The target is a thiamin pyrophosphokinase thiamin-binding domain-containing protein from Meloidogyne.

Target sequence: MISRLFKPFDFVRQNADQLAVIAVDGPKTVLPNEWFTIWNSAKVRLCTDGAANNLVESCKSTKTKYPDLVVGDFDSITEDSKKYFESQKDCQVLKIDDQNTTDLTKTIGILMQKVGSFFVDKPLAAILVLGGLTGRFDHVMGTFNAMMLQIQGFPSIPIYLLDGTNVVMIVQQSDTNIELLEEPITGTCGLIPLVQRRTLVTTEGFKWELKETKLDYGHCVSSSNKIVKPQQLRIRSSEPIVFTFELKRSFGLV

Starting minibinder: MSRKAKRYYQKAALYYQEAISASPYAGSSDDKKEAMKYMKEFMKYAKKALKYIKKHGDDDDDDDKIRRILRRMLRKVRRAARRLQ

This is the structural model for those sequences.
């Protein structure tokens, strides 16, 4: 069985020079300072065309660095936003006319195509998606599919999603150890089946442990679980699953 | 840089990321096999990229930069492979 180790707080707090962040078309509310800290400290910043509109004002005020790449089919970006980003010296605005994939999938694809340009001295440690849990539900499901495609293509490179107080990751068919910081989490978490295959899960460090437990919609979903040993979490799964945990503060991975 | 050299470099860079991400956790026999698989794929595409740059390149600044990057990546992967022994 392949072993994995994930340290979601370390990517953002200590290894931001090895982090790629992707802003997606998320909520249109005011973003907390933690969002801007994560975005500005990352090595590479990408956004989808819909997310680009939401960034223009903060980029003009210099509160946020402009993205390295704006990627999409350009059905959502306004002409003013497109012109603004095209005028930035080191920002590329890339149109991808693939009707069979989401803008997030296109954006991850462009990141990985260019990984040898962005991550030479220090390797890419993680991809962090900012947003993606609000709005149309079919888009939320499309976001999970994009994350799954990334894990299938590059199983050694973790991808996380952060939206509000929610951290979402895909735990692979592996023996996975997870190290979390205790102070920034509420302890609430969930283990959610994702694929339509028989999924057996065994855990350590949770209040309600699973032992070769079948997870399946219509049978058992481990929602409202609790983290007991945040630095010693272990998940062994026969298929990919979602692991999600709750932060005390919105975007509080920093 | 030729289209083939660019494609081989992109593949090498991807396998480089996988190899370096997997190797620190390679304690079991299965973990070592996976890390060595990524290293082997990296070596294959890195050598192809260097071969096509030499054969079809115009020796411009991009070709020199990519050669330096690939050689640095090769050194790091070889070091990681020795640690798995």
């Amino acid at each position: 069985m392949i072993s994995r180790l994930f340290k979601p707080f370390d990517f953002v707090r200590q290894n931001a020079d090895q982090l790629a962040v992707i802003a997606v078309d998320g909520p249109k509310t005011v973003l907390p300072n933690e969002w801007f800290t994560i975005w500005n400290s990352a090595k590479v910043r990408l956004c989808t065309d819909g997310a680009a509109n939401n960034l223009v004002e903060s980029c003009k005020s210099t509160k946020t660095k402009y993205p390295d790449l704006v990627v999409g089919d350009f059905d959502s970006i306004t002409e003013d936003s497109k012109k603004y980003f095209e005028s930035q010296k080191d920002c590329q605005v890339l149109k991808i006319d693939d009707q069979n994939t989401t803008d997030l999938t296109k954006t991850i694809g462009i990141l990985m195509q260019k990984v040898g340009s962005f991550f030479v001295d220090k390797p890419l440690a993680a991809i962090l998606v900012l947003g993606g849990l609000t709005g149309r539900f079919d888009h939320v499901m499309g976001t999970f599919n994009a994350m799954m495609l990334q894990i299938q293509g590059f199983p050694s490179i973790p991808i996380y999603l952060l939206d509000g107080t929610n951290v979402v990751m895909i735990v692979q068919q592996s023996d996975t150890n997870i190290e979390l910081l205790e102070e920034p989490i509420t302890g609430t978490c969930g283990l959610i089946p994702l694929v339509q295959r028989r999924t057996l899960v065994t855990t350590e460090g949770f209040k309600w442990e699973l032992k070769e437990t079948k997870l399946d919609y219509g049978h058992c979903v481990s929602s409202s679980n609790k983290i007991v040993k945040p630095q010693q979490l272990r998940i062994r799964s026969s298929e990919p699953i979602v692991f999600t945990f709750e932060l005390k503060r919105s975007f509080g991975l920093v | 840089m030729s289209r083939k050299a660019k494609r081989y470099y992109q593949k090498a860079a991807l396998y480089y990321q996988e190899a370096i991400s997997a190797s620190p956790y390679a304690g079991s026999s299965d973990d070592k096999k996976e890390a060595m698989k990524y290293m082997k794929e990296f070596m294959k595409y890195a050598k192809k990229a260097l071969k096509y740059i030499k054969k079809h390149g115009d020796d411009d600044d991009d070709d020199d930069k990519i050669r330096r990057i690939l050689r640095r990546m090769l050194r790091k992967v070889r070091r990681a492979a020795r640690r798995l022994q």

Every structure and every effect on binding here is a computed prediction, not a measurement.

What does E18N+I69Y mean for target engagement? Binder Glu18 rests against target Phe154 and hydrogen-bonds to Ser156, while binder Ile69 touches target Val120. Predicted engagement is far weaker, with no reliable bound pose. Asparagine may be too short to keep the glutamate's bonds, though the bulky tyrosine could also be responsible.

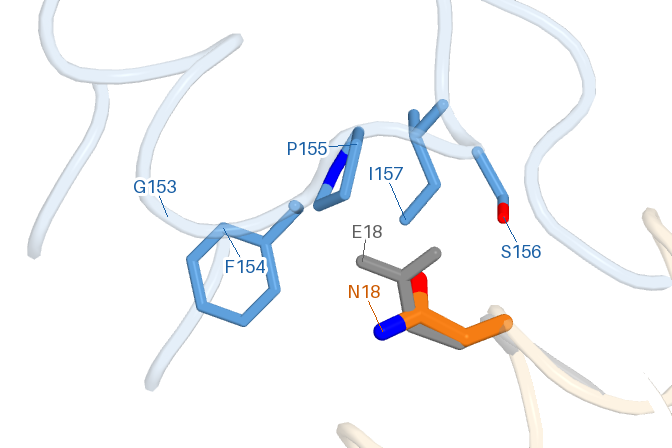
E18N overlaid on the earlier pose near target Phe154 and Ser156, with the old side chain gray, the new one orange and target residues blue. Only one of the repeated predictions is pictured each time, with dashes for its possible hydrogen bonds; the description keeps to bonds found in a majority of the models.

What does Y9E+Q17R+D31K do to affinity? Binder Tyr9 hydrogen-bonds to the target backbone at Gly116, binder Gln17 at Phe119 and Leu124, and binder Asp31 at Ser3. Predicted affinity drops sharply, and no convincing complex forms. Each edit changes the charge of a backbone-binding residue, so any could be at fault.

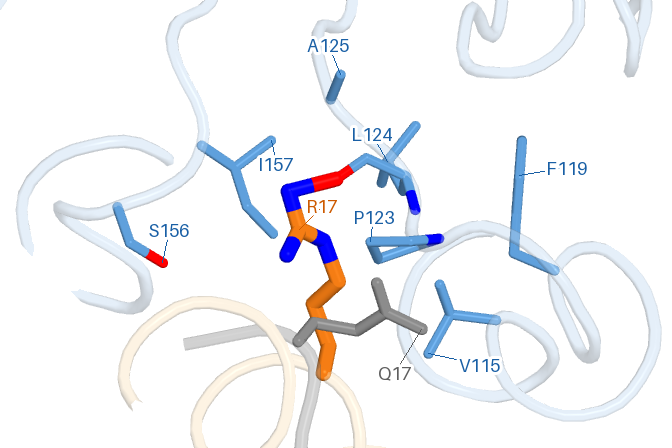
Q17R beside target Val115, Phe119, Pro123 and Leu124.

Is A13E+L14K+D30M predicted to bind more or less avidly? Binder Ala13 grazes target Val115 and Gly116, binder Leu14 nestles among target Met112, Val115 and Phe154, and binder Asp30 bonds to the target's Met1 backbone. Far less avidly, the prediction says, with no dependable pose. Placing charges against a greasy patch is a plausible cause.

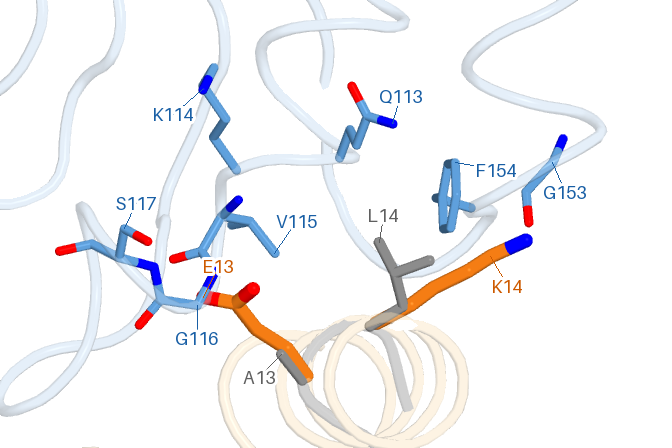
L14K and A13E overlaid on the earlier pose near target Val115, Gly116 and Phe154.

How does A13L+Y38A look for binding? Binder Ala13 only brushes the target, as does binder Tyr38 near target Pro155 and Ser156. Poor: modelled binding deteriorates greatly, leaving the placement uncertain. Such light contacts explain little, though leucine may lack room or the tyrosine may support the binder's fold.

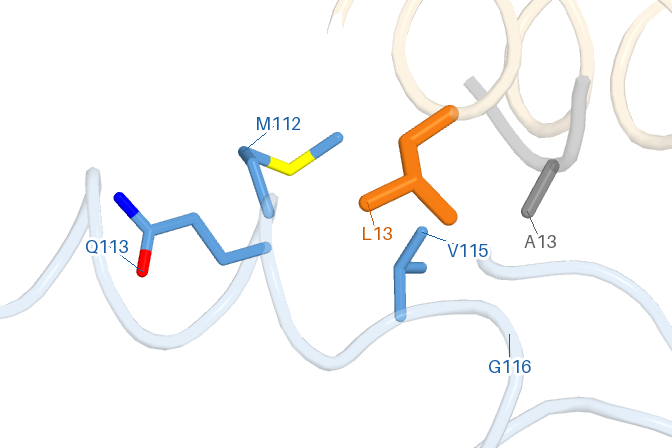
A13L beside target Met112, Val115 and Gly116.

What follows for engagement from Q10I+L14M? Binder Gln10 skims target Gln113, and binder Leu14 occupies the hydrophobic patch around target Met112. Engagement is predicted to be stronger, so this candidate replaces the starting design as the reference, the basis for further edits. Ile10 still skims Gln113, while Met14 meets target Met112, Gln113 and Phe154, and binder Tyr16 gains a hydrogen bond to the target's Val120 backbone. Flexible methionine may fit the patch better, but its effect is not isolated.

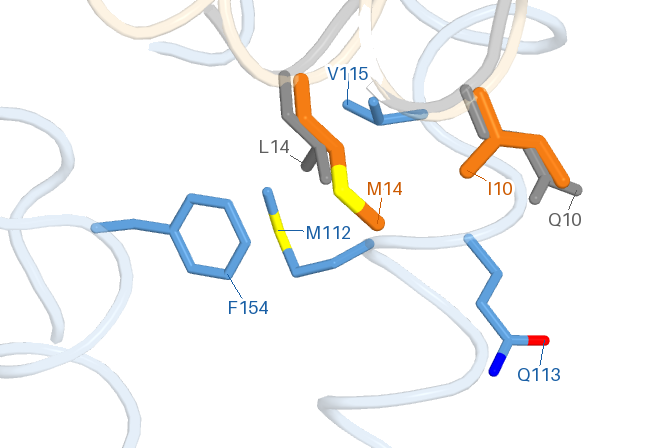
L14M and Q10I beside target Met112, Gln113 and Phe154.

How does Q17N+S21V+D31Q affect affinity? Besides its backbone bonds, binder Gln17 lies against target Val115 and Pro123; binder Ser21 touches target Ser156, and binder Asp31 holds target Ser3. Computed affinity falls steeply, and no pose is trustworthy. Disturbing polar anchors on two helices together may be too much for this reference.

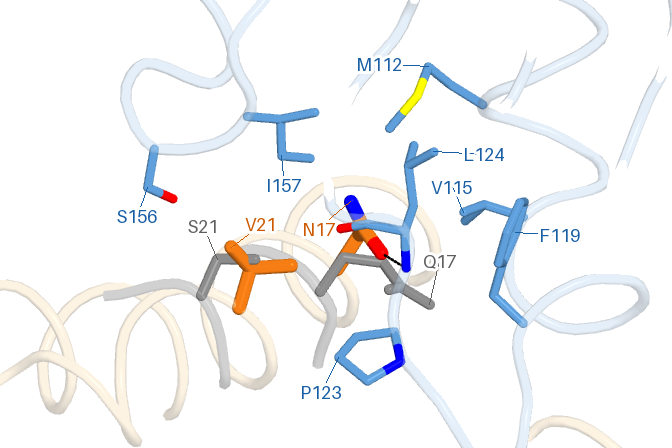
Q17N and S21V near target Val115, Pro123, Leu124 and Ser156.

Is Y25K+S28M expected to be more or less avid than the reference? Binder Tyr25 leans on target Leu5, and binder Ser28 scarcely reaches target Met1. About equally avid, by prediction, so the reference stays. Neither new residue keeps a steady contact, suggesting that these contacts contribute little.

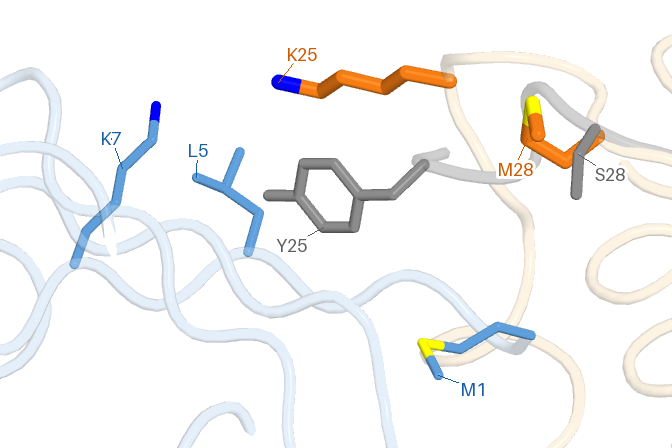
Y25K and S28M near target Met1, Leu5 and Lys7.

What is the outlook for Q17S+D31N? Binder Gln17 and Asp31 both hydrogen-bond to the target backbone. Unremarkable: expected binding is about unchanged, and neither edit is kept. Ser17 makes only glancing contacts, but Asn31 retains the bond to the target's Ser3 backbone. New packing by binder Tyr16 on target Pro123 and binder Asp30 on target Met1 may compensate.

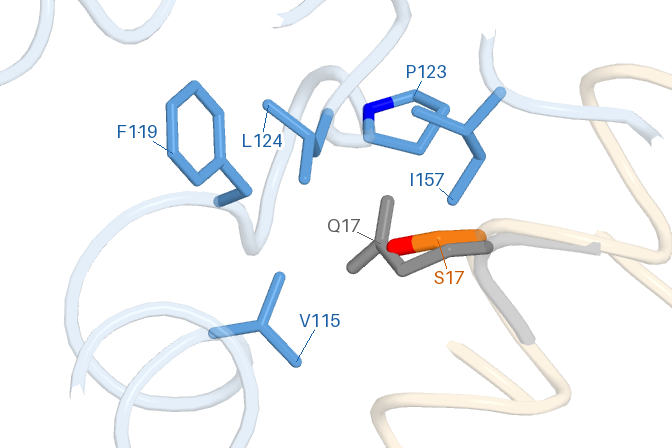
Q17S beside target Val115, Pro123 and Leu124.

How should S21V+P24N+M73F change engagement? Binder Ser21 touches target Ser156, binder Pro24 has no lasting contact, and binder Met73 grazes target Phe119. Stronger engagement is predicted, and this becomes the reference. Val21 spans target Pro123 and Ser156, Phe73 settles on target Val120, and Asn24 remains unengaged. Added hydrophobic contact plausibly outweighs binder Tyr9's lost packing against target Gly116.

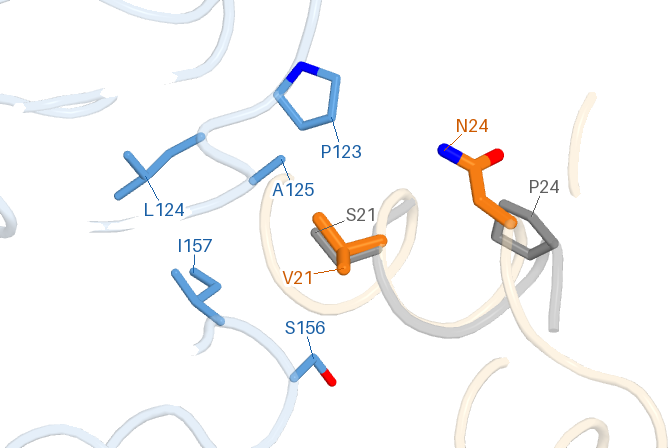
S21V and P24N near target Pro123, Ala125 and Ser156.

What happens to affinity with Q17N+K51L? Binder Gln17 bonds to the target backbone at Phe119 and Leu124, while binder Lys51 has no stable target contact. Predicted affinity rises, and both edits join the reference. Asn17 keeps the Leu124 bond and fits against target Val115, Pro123 and Leu124. Binder Phe73 now reaches target Gly116, and binder Lys76 bonds to the target's Val120 backbone as binder Tyr16 lets go. The shorter amide may let the helices settle differently, although Leu51, still off the interface, could help indirectly.

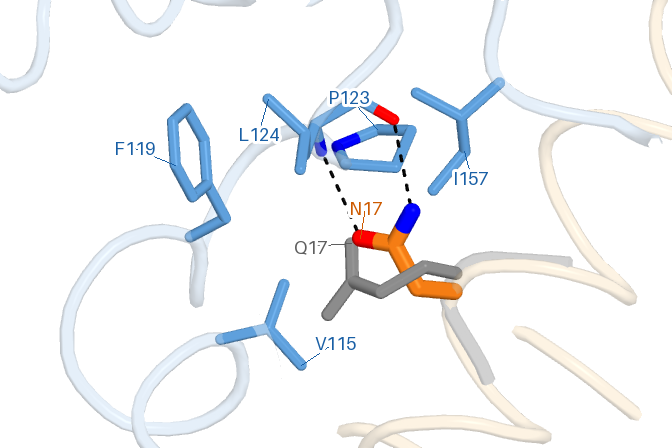
Q17N beside target Val115, Phe119, Pro123 and Leu124.

Is I20L+R72I modelled as holding the target more or less avidly? Binder Ile20 contacts target Pro123, while binder Arg72 touches target Val120 and forms a salt bridge with Asp121. About equally in the prediction, so the reference stands. Leu20 still meets Pro123 and Ile72 still meets Val120. The salt bridge seems dispensable, or is offset by binder Tyr16 regaining its backbone bond.

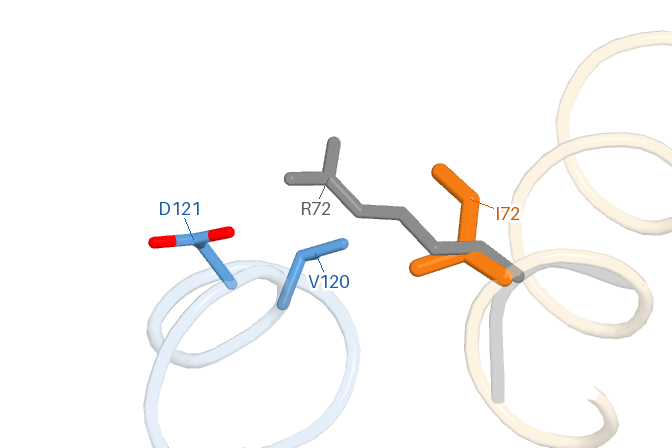
R72I beside target Val120 and Asp121.

How does binding look with Y9W+I69L? Binder Tyr9 and Ile69 now only brush the target around Gly116. Poor, with far worse predicted binding and no settled pose. The contacts do not explain this, though tryptophan might be too large for the space.

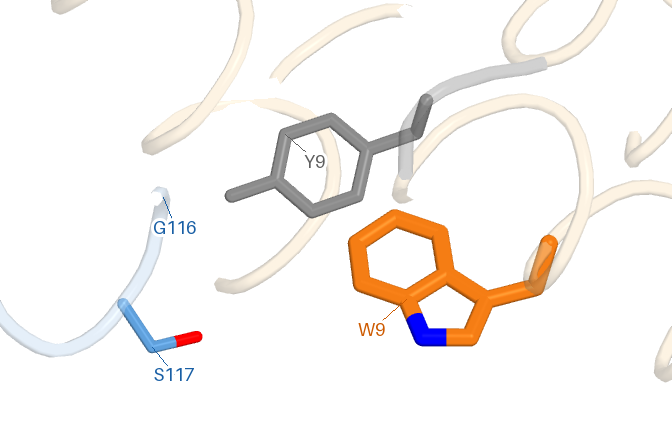
Y9W overlaid on the earlier pose near target Gly116 and Ser117.

What is the consequence of N17A+D31Y+Y38L for engagement? Binder Asn17 bonds to target Leu124 and binder Asp31 to target Ser3, while binder Tyr38 lightly touches target Pro155 and Ser156. Much weaker engagement is expected, and no credible pose emerges. Losing both short polar anchors is a likely reason, but replacing Tyr38 may also matter.

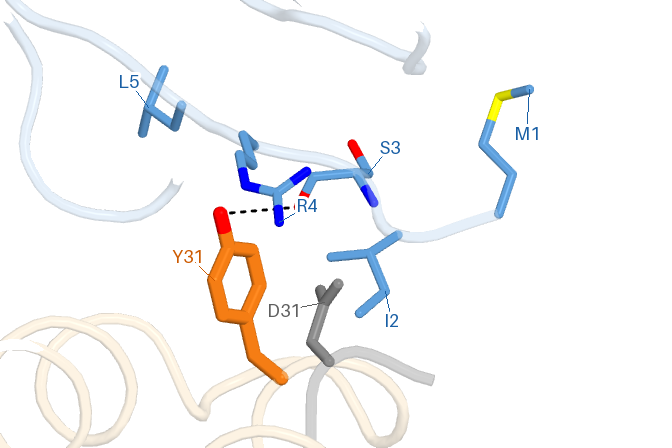
D31Y beside target Ile2, Ser3 and Arg4.

What does S2D+D31Q do to affinity? Binder Ser2 has no regular target partner, while binder Asp31 bonds to both the backbone and side chain of target Ser3. Modelled affinity stays about level, and the edits are dropped. Asp2 makes no steady contact and binder Asp30 loses its bond to target Met1, but Gln31 keeps the Ser3 backbone bond, which may suffice. This candidate contains all of Q17N+S21V+D31Q, so that set's earlier collapse apparently depends on the surrounding sequence.

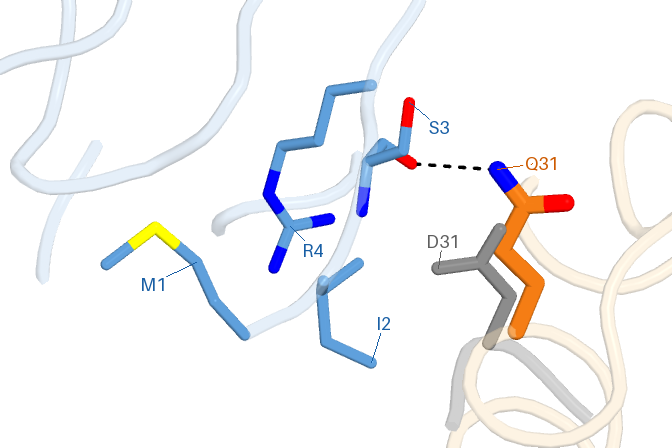
D31Q beside target Met1, Ile2 and Ser3.

Is predicted binding more or less avid with I10M+E18D+F73K? Binder Ile10 rests on target Gln113, binder Glu18 bonds to target Ser156, and binder Phe73 covers target Gly116 and Val120. Far less avid, as computed. Met10 keeps its contact, but Asp18 loses the hydrogen bonds and its hold on target Phe154, and Lys73 trades packing for a bond to the Val120 backbone. Binder Met14 and Asn17 also lose some packing. Aspartate's shorter reach and the missing aromatic ring are both plausible causes.

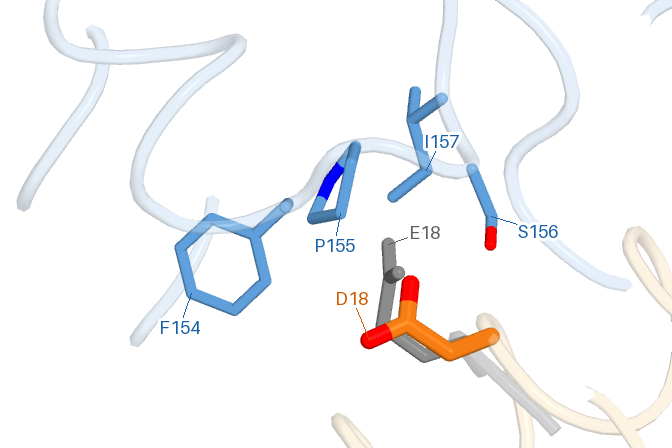
E18D beside target Phe154, Pro155 and Ser156.

How does D30S+F73H look for binding? Binder Asp30 bonds to the target's Met1 backbone, and binder Phe73 lies over target Gly116 and Val120. Poor: predicted binding deteriorates severely, without a clear pose. Histidine may be too polar for that surface, though the loss of Asp30 could contribute as well.

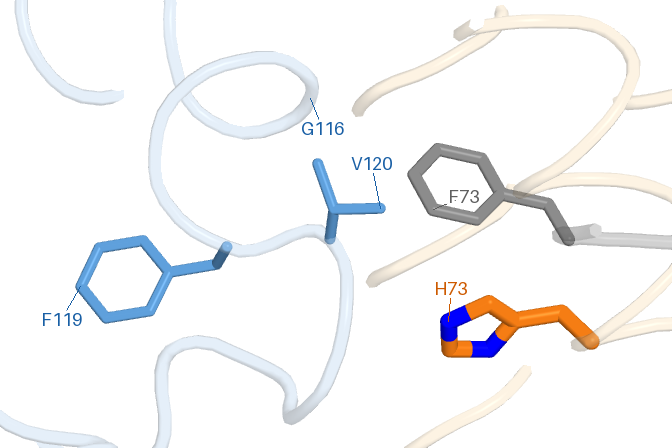
F73H overlaid on the earlier pose near target Gly116, Phe119 and Val120.

The best design carries Q10I+L14M+Q17N+S21V+P24N+K51L+M73F. It has a confidently modelled interface and is predicted to bind far better than the start.

Final sequence: MSRKAKRYYIKAAMYYNEAIVASNYAGSSDDKKEAMKYMKEFMKYAKKALLYIKKHGDDDDDDDKIRRILRRFLRKVRRAARRLQ

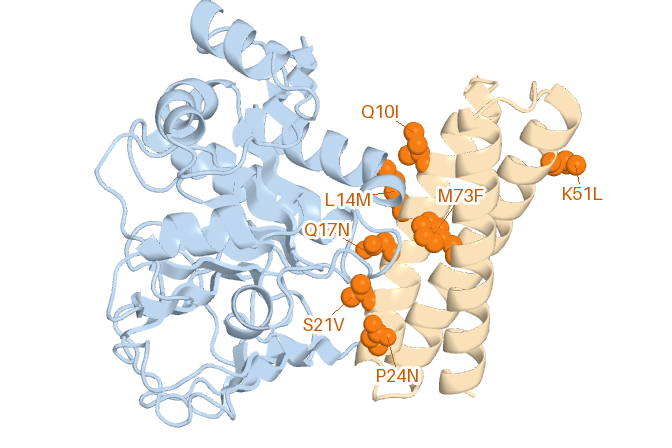
The final complex, with the target pale blue, the binder pale orange and side chains that differ from the start as orange spheres.

The predictions favor hydrophobic packing interspersed with hydrogen bonds to the target's backbone. On the binder's first helix, that means nonpolar side chains at 10 and 14 for the patch of target Met112, Gln113 and Phe154, and at 20 and 21 around target Pro123. Among them, binder Asn17 offers a short amide to target Leu124, and binder Glu18 has the reach for target Ser156.

On the second helix, binder position 31 suits aspartate or an amide that can bond to target Ser3, while binder Asp30 and Glu34 meet target Met1 and Arg4. On the third, binder Phe73 covers target Val120 and binder Lys76 holds the adjoining backbone. Binder Tyr25 and Arg72 appear more replaceable.

The predictions disfavor charges at binder positions 13 and 14, extra bulk at 9 or 13, a shorter residue at 18, a polar one at 73, and replacing Tyr38 or Ile69. Each of these warnings comes from combined edits, so none is established for a single position.